Target, tRNA-splicing ligase RtcB (possibly a single domain): MQNENIPKDIKKINEVTWEIPTSYKEGMNVPARIIATEKLLNQMDKGVFDQVTNVACLPGIVRHAYCMPDGH

Starting nanobody (VHH), numbered sequentially along the chain: QVQLQESGGGLVQAGGSLRLSCAASGSNISNAIYGWYRQAPGKEREFVAAIIKYNLTVYADSVKGRFTISRDNAKNTVYLQMNSLKPEDTAVYYCAVYDFGKKRFAYWGQGTQVTVSS

Structure prediction before any mutation:
């Protein structure tokens, strides 16, 4: 991957699903899943990864935090 | 600093839809992270959805695919479109703004009641 901002321990679940494990950031209650192509993932800045994982730290979140470009 | 007012709650049958609105005013709202939380009686406040930078959206598992968060920057308004509603979606829904310094949602509206009957 060409983007230094991508967490090094990120897992590819499928072609459009990427998972940041709870070990990435102290306080994460759930893994964070990003719905994006690899091309889009490579264009994301550090703030995107910081914000989605901060959401994963929030009280009252369960199973996963799903980050996506549009809601479905 | 930030004032939030929710509207659009009500009573709806299971399978139905509602659209909640959250009007925002105050300082530093143009690039804010907005979220929706809900609280059912006797339960802790639960994360529902957030809209973060670049209009990327974050959802809890329980609402993914059914709820859509969006915003209209011209109106300083955030929306939660709730489709395929279930009785377990019954709660008071709160709009909130994230505080980057505290790393949590710190500014809250008064809430709007959503009741989903079977």
């Amino acid at each position: 991957m060409q983007n230094e901002n991508i967490p090094k321990d990120i897992k590819k679940i499928n072609e459009v699903t990427w998972e940041i494990p709870t070990s990435y950031k102290e306080g994460m209650n759930v893994p964070a899943r990003i719905i994006a192509t690899e091309k889009l993932l490579n264009q994301m800045d550090k703030g995107v990864f910081d914000q989605v994982t901060n959401v994963a730290c929030l009280p009252g979140i369960v199973r996963h935090a799903y980050c996506m470009p549009d809601g479905h | 600093q930030v004032q939030l007012q929710e509207s659009g709650g009500g009573l709806v049958q299971a399978g139905g839809s509602l659209r909640l609105s959250c009007a925002a005013s105050g300082s530093n709202i143009s690039n804010a992270i907005y979220g929706w939380y809900r609280q059912a009686p006797g339960k802790e406040r639960e994360f529902v959805a957030a809209i973060i930078k670049y209009n990327l959206t974050v959802y809890a598992d329980s609402v993914k695919g059914r709820f859509t968060i969006s915003r209209d920057n011209a109106k300083n308004t955030v929306y939660l479109q709730m489709n395929s509603l279930k009785p377990e979606d019954t709660a008071v829904y709160y709009c909130a703004v994230y505080d980057f310094g505290k790393k949590r949602f710190a500014y809250w509206g008064q809430g709007t009641q959503v009741t989903v009957s079977s």

The site on RtcB comprises a helical face (V48, Q51, V52, V55), a loop (L58 to R63) and a strand (H64 to M68) leading into P69 and D70. In the starting nanobody, CDR2 lies against the helix and pairs with the strand, while framework F47 and CDR3 meet the loop. All structures and binding effects described here are computed, not measured. Mutations are always in the nanobody, and each variant is built on and compared with the reference, the best design so far.

K53N/T57M, in CDR2, makes the modelled interaction much weaker. K53 forms a salt bridge with target D45, and T57 hydrogen-bonds to the backbone of target M68. The variant lacks both the positive charge and the hydroxyl and cannot be placed reliably, but the two effects are not separable.

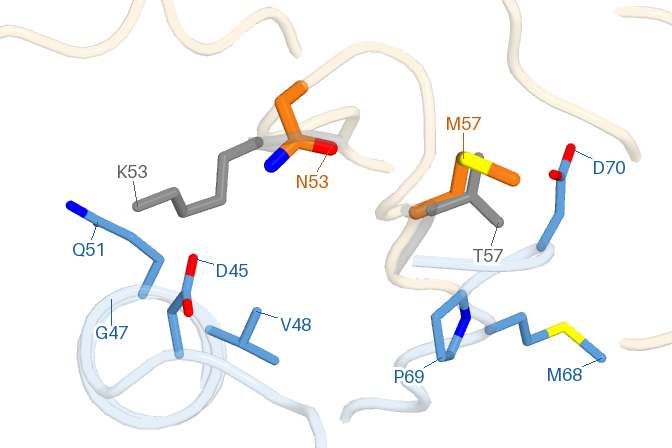
K53N/T57M near target D45, Q51 and M68, with old side chains in gray, new ones in orange and target residues in blue. Here and below, any dashes link polar atoms that lie close in one sampled model; the text follows the consensus of the predictions, so the two can differ.

Y54S also greatly weakens the modelled interaction. This CDR2 tyrosine hydrogen-bonds to target D45 and rests on target V48. Serine is probably too short to do the same in this setting, and no dependable binding geometry emerges.

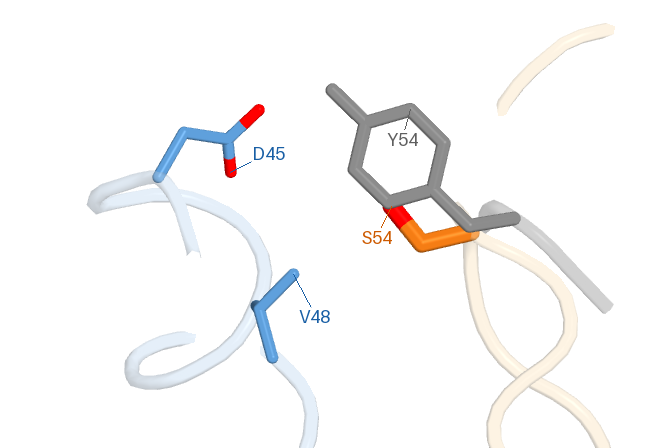
Y54S beside target D45 and V48.

With I52T, predicted binding falls sharply. I52, in CDR2, lies against target Q51. Threonine is smaller and more polar, which may suit the largely nonpolar helical face poorly, although the complex is too uncertain to show this.

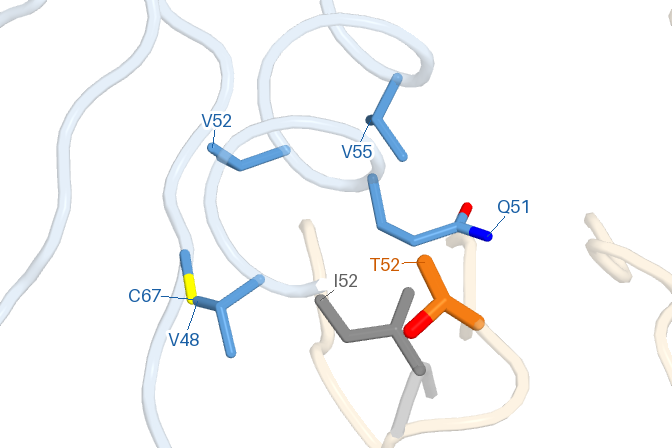
I52T with target V48, Q51, V52 and V55.

N55D/L56F, in CDR2, makes the modelled interaction much stronger and becomes the reference. L56 touches target V48, C67 and P69; the larger F56 keeps these and adds target M44 and M68. D55 gains contact with target D70 despite their like charges, and binder Y54 loses its hydrogen bond to target D45. Fuller hydrophobic packing is a plausible cause, but neither mutation is tested alone.

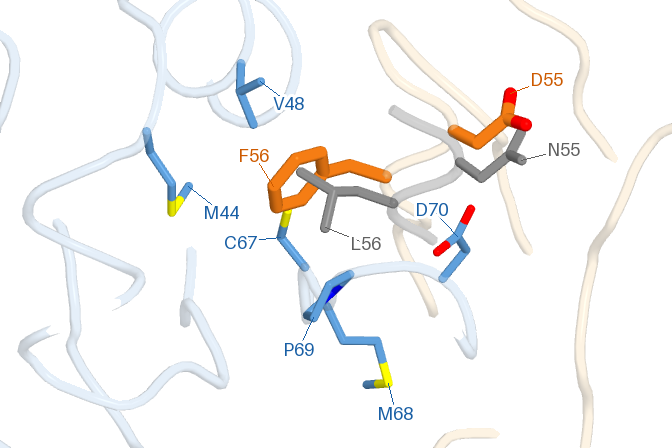
N55D/L56F among target M44, V48, C67, M68, P69 and D70.

I33F, in CDR1, gives a weaker modelled interaction. The ring retains the isoleucine's contact with target Q51 and adds target V55, while binder F100 also reaches Q51. These added contacts do not explain the loss.

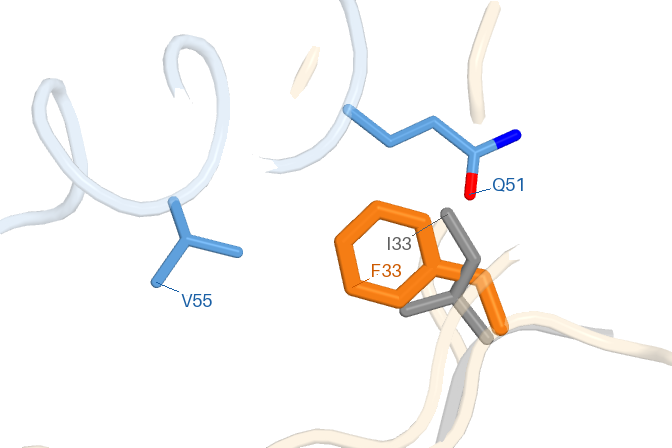
I33F next to target Q51 and V55.

I33M strengthens the modelled interaction and is carried forward. Methionine lies against target Q51 as isoleucine does, and binder F100 again joins it. A flexible, unbranched chain may fit here more easily than either isoleucine or a rigid ring.

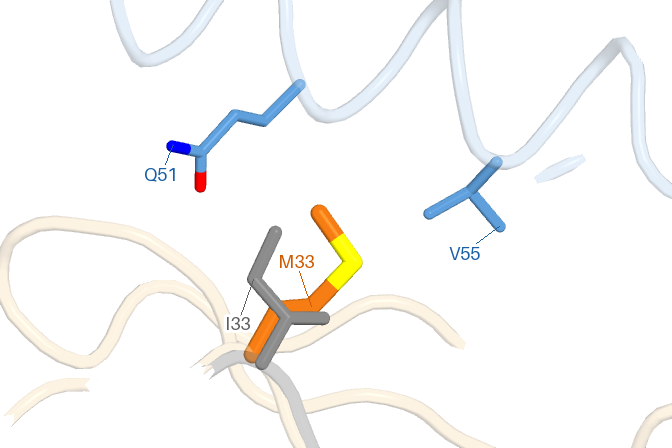
I33M next to target Q51 and V55.

For I52W/F105V, the modelled interaction is far weaker. In the reference, I52 touches target Q51 and V52, and F105 in CDR3 covers target L58. Tryptophan could crowd the first spot and valine underfill the second, but there is no reliable structure to distinguish these possibilities.

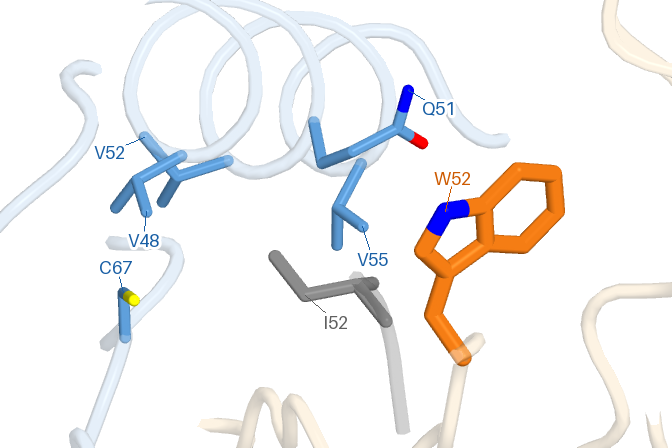
I52W with target V48, Q51, V52 and V55.

I52L causes a large drop in predicted binding. Leucine keeps the contacts with target Q51 and V52. Elsewhere, binder Y98 leaves target L58, while binder M33 and V58 gain contacts. The shifted branch point may disturb neighbouring side chains, but the contacts hardly account for so large an effect.

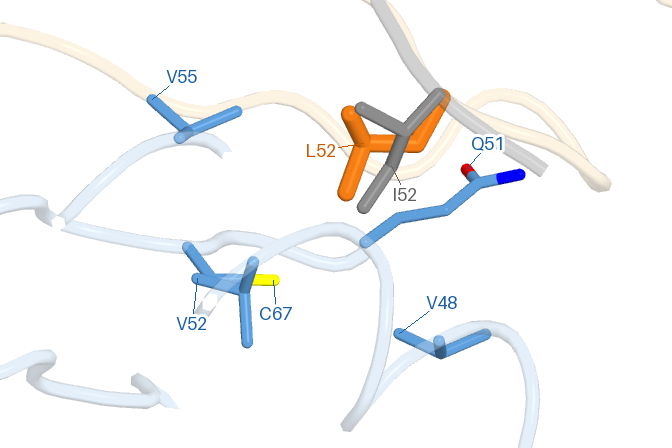
I52L with target V48, Q51, V52 and V55.

F105M leaves the modelled interaction much weaker. Methionine touches target P59 as well as L58, but the nanobody binds in a different orientation. The aromatic ring on L58 may help to hold the original arrangement.

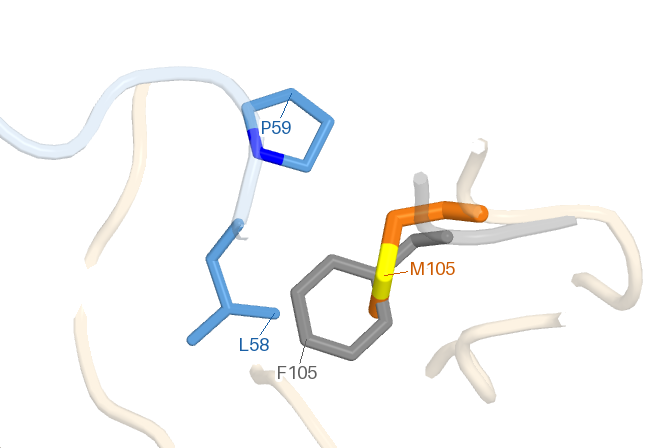
F105M near target L58 and P59, with the old binder superimposed on the new pose.

F56S/T57I weakens the modelled interaction greatly. Serine removes the ring lying among target M44, V48, C67, M68 and P69, and isoleucine replaces a residue whose backbone pairs with target M68. Lost packing is a likely contributor, though the mutations are not separated and the binding geometry is uncertain.

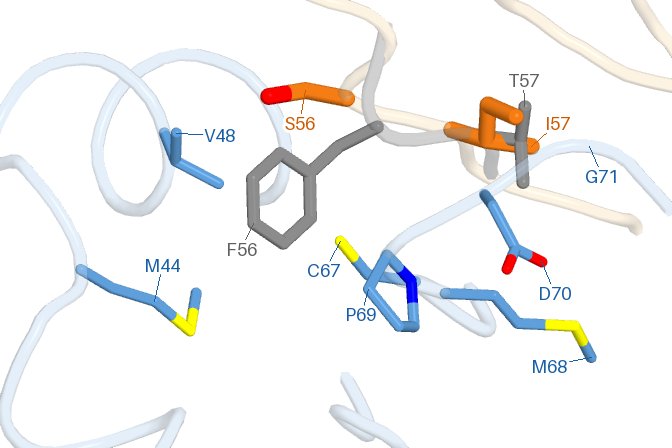
F56S/T57I near target M44, V48, C67, M68 and P69, with the variant superimposed on the earlier design's pose.

Under Y54S/D55V, predicted binding is again far weaker, and the nanobody has no well-defined placement. Y54 rests on target D45 and V48, whereas D55 only grazes target D70. Either the loss of the ring or a β-branched valine in this turn could be responsible.

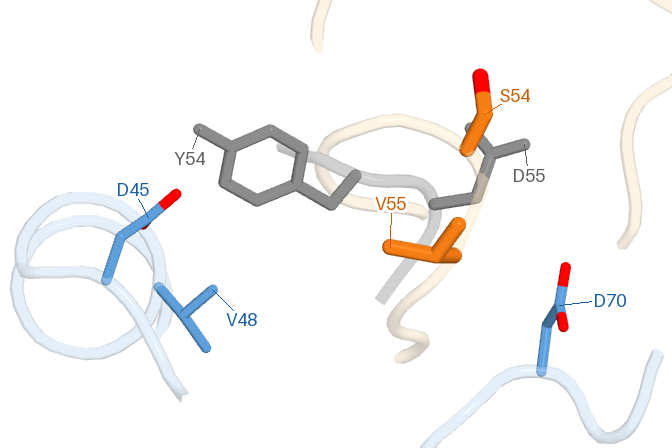
Y54S/D55V beside target D45, V48 and D70.

D55G alone makes the modelled interaction much weaker. Aspartate only brushes target D70, and glycine similarly skims target P69 and D70. With so little direct contact at stake, the cost may come from a more flexible CDR2 turn.

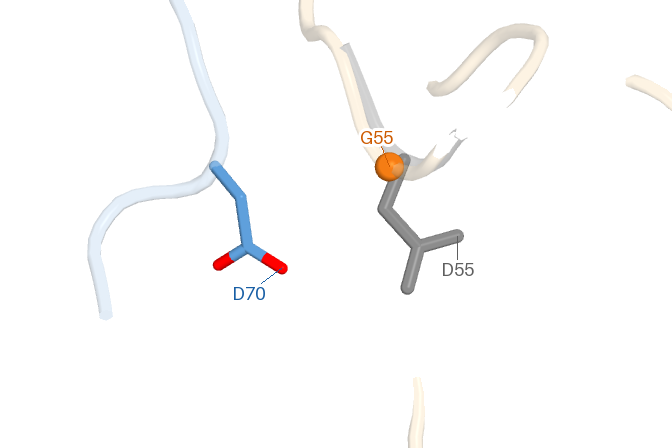
D55G beside target D70.

K53R/Y98N produces a much weaker modelled interaction. Arginine preserves the salt bridge with target D45, but N98 in CDR3 loses the tyrosine's contact with target L58. The nanobody shifts, and its F47 comes away from target V55 and L58. Thinner hydrophobic cover may be the cause, although an effect of arginine is not excluded.

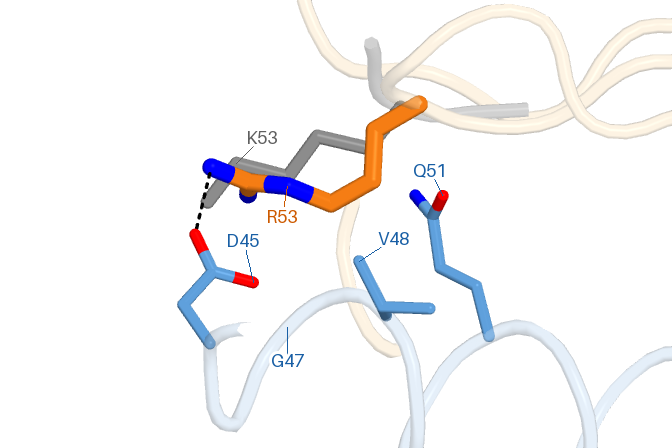
K53R with target D45, G47, V48 and Q51.

Y98G/F100Y, in CDR3, likewise lowers predicted binding steeply. Y100 stays on target Q51 and adds a backbone-mediated hydrogen bond with target N54. However, G98 no longer reaches target L58, and binder V58 parts from target V52. The new polar contact apparently does not compensate for the other changes.

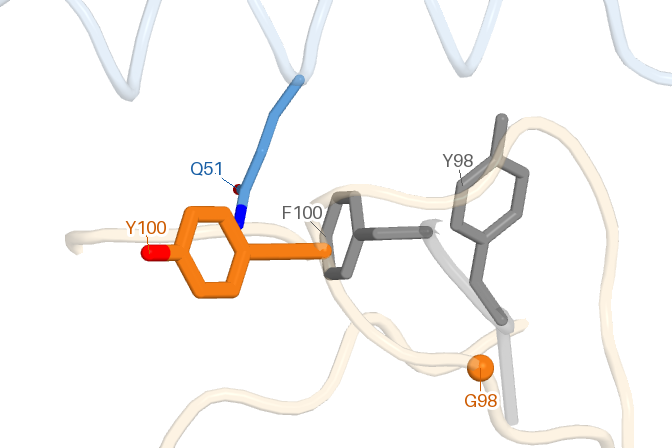
Y98G/F100Y near target Q51, with the old binder superimposed on the new pose.

F56R leaves the modelled interaction essentially unchanged, so the reference keeps F56. Arginine still lies along target M44, V48 and C67, and trades contacts with target M68 and P69 for a salt bridge with target D70. Its long chain and charge seem to make up for the ring.

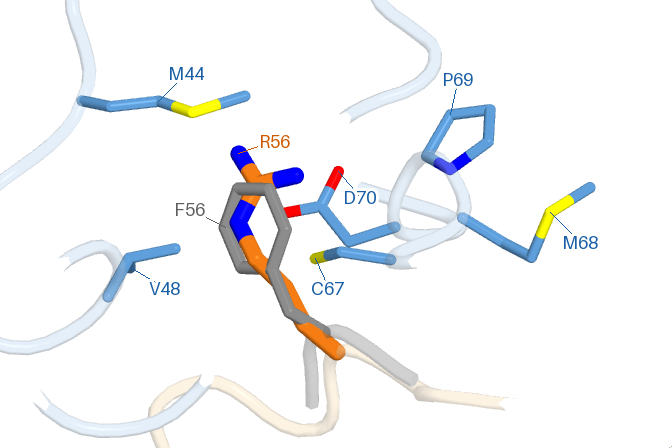
F56R among target M44, V48, C67, M68, P69 and D70.

I52L/Y54S makes the modelled interaction stronger and becomes the reference, although each mutation was strongly unfavorable alone (Y54S in the starting design). L52 keeps target Q51 but leaves V52, and S54 only skims target V48. Binder K53 loses its salt bridge with target D45, binder Y98 leaves target L58, and binder D55 gains a backbone hydrogen bond with target D70. Removing the tyrosine may let CDR2 settle in a way that accommodates leucine.

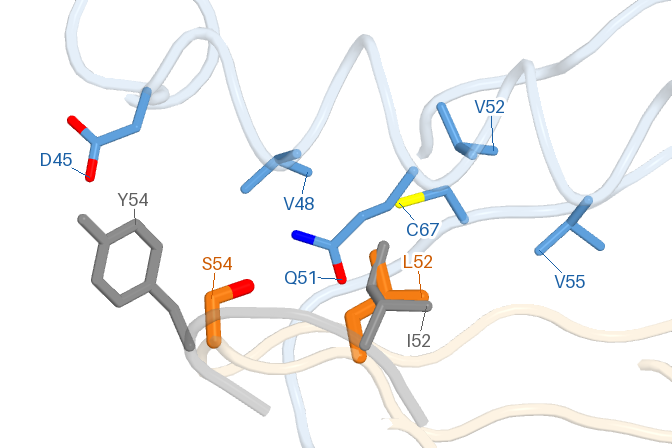
I52L/Y54S with target D45, V48, Q51 and V52.

D55G, in this new background, weakens the modelled interaction. The backbone hydrogen bond with target D70 gives way to a marginal contact. Glycine could form the same bond in principle, so a looser turn is again a reasonable inference.

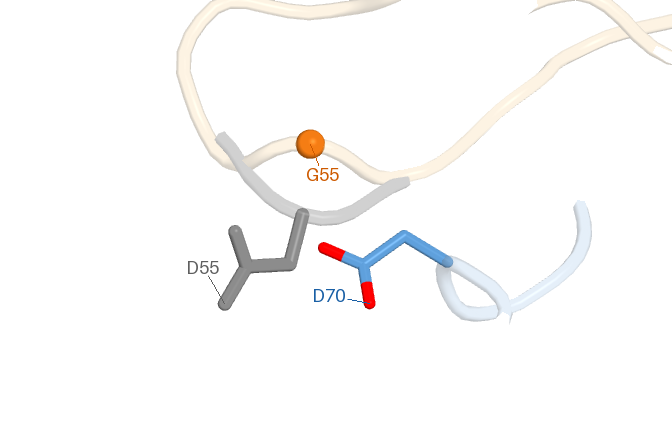
D55G beside target D70.

With V58I, in CDR2, the modelled interaction becomes much weaker. Isoleucine touches the same target residues as valine: V52, V55, A65 and C67. However, binder F47 loses target L58, and binder D55 loses its hydrogen bond with target D70. The extra methyl group probably overfills a snug pocket between helix and strand.

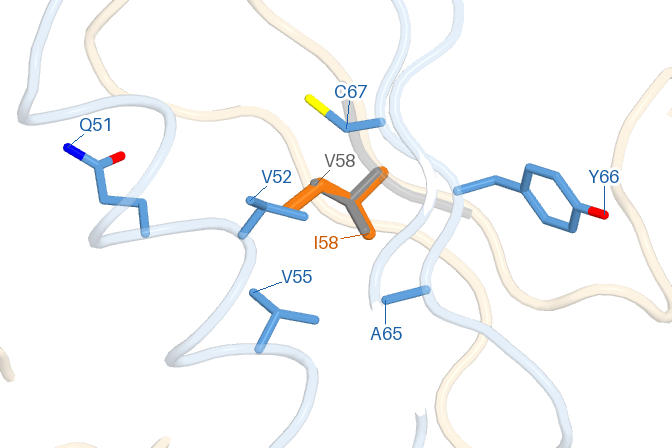
V58I among target V52, V55, A65 and C67.

K53T yields a stronger modelled interaction and is retained. Lysine, already without its salt bridge, touches target Q51 and bonds to it through the backbone. Threonine keeps both interactions and adds a side-chain hydrogen bond to Q51, which plausibly explains the gain. The backbone bond between binder D55 and target D70 disappears, so it seems dispensable.

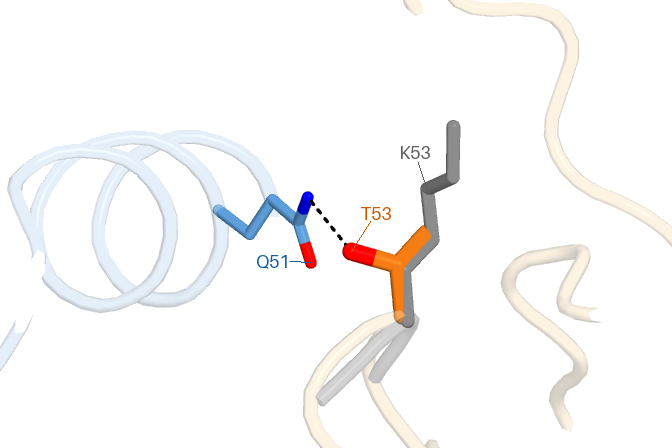
K53T beside target Q51.

The best design overall carries I33M/I52L/K53T/Y54S/N55D/L56F. It has a confidently modelled interface and is predicted to bind much more strongly than the starting nanobody.

Final sequence: QVQLQESGGGLVQAGGSLRLSCAASGSNISNAMYGWYRQAPGKEREFVAAILTSDFTVYADSVKGRFTISRDNAKNTVYLQMNSLKPEDTAVYYCAVYDFGKKRFAYWGQGTQVTVSS

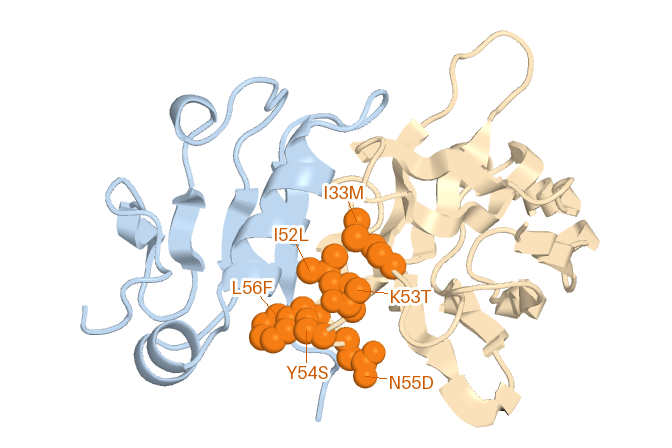
The final complex, with the target in pale blue, the binder in pale orange and side chains that differ from the start as orange spheres.

Against RtcB, the predictions favor a CDR2 that pairs with the target strand and fills the nonpolar surface beside it. Binder T57 and Y59 make backbone hydrogen bonds with target M68 and Y66, and V58 fits between helix and strand. Position 56 suits a large side chain: phenylalanine covers target L40, M44, V48 and C67 to P69, and arginine performs comparably where tested. Target Q51 is best met by a flexible methionine at binder position 33 and a hydrogen-bonding threonine at 53. Binder F47 and F105 provide aromatic cover for target L58, and binder D61 forms a salt bridge with target R63, although F47 and D61 are never varied.

The models disfavor isoleucine at binder position 58, glycine at 55, phenylalanine at 33, threonine at 52 and replacement of the ring at 105. Both variants that remove binder Y98 also fare poorly, though each has a second mutation. Leucine at 52 and serine at 54 are favored only as a pair, and in that setting a salt bridge with target D45 appears unnecessary.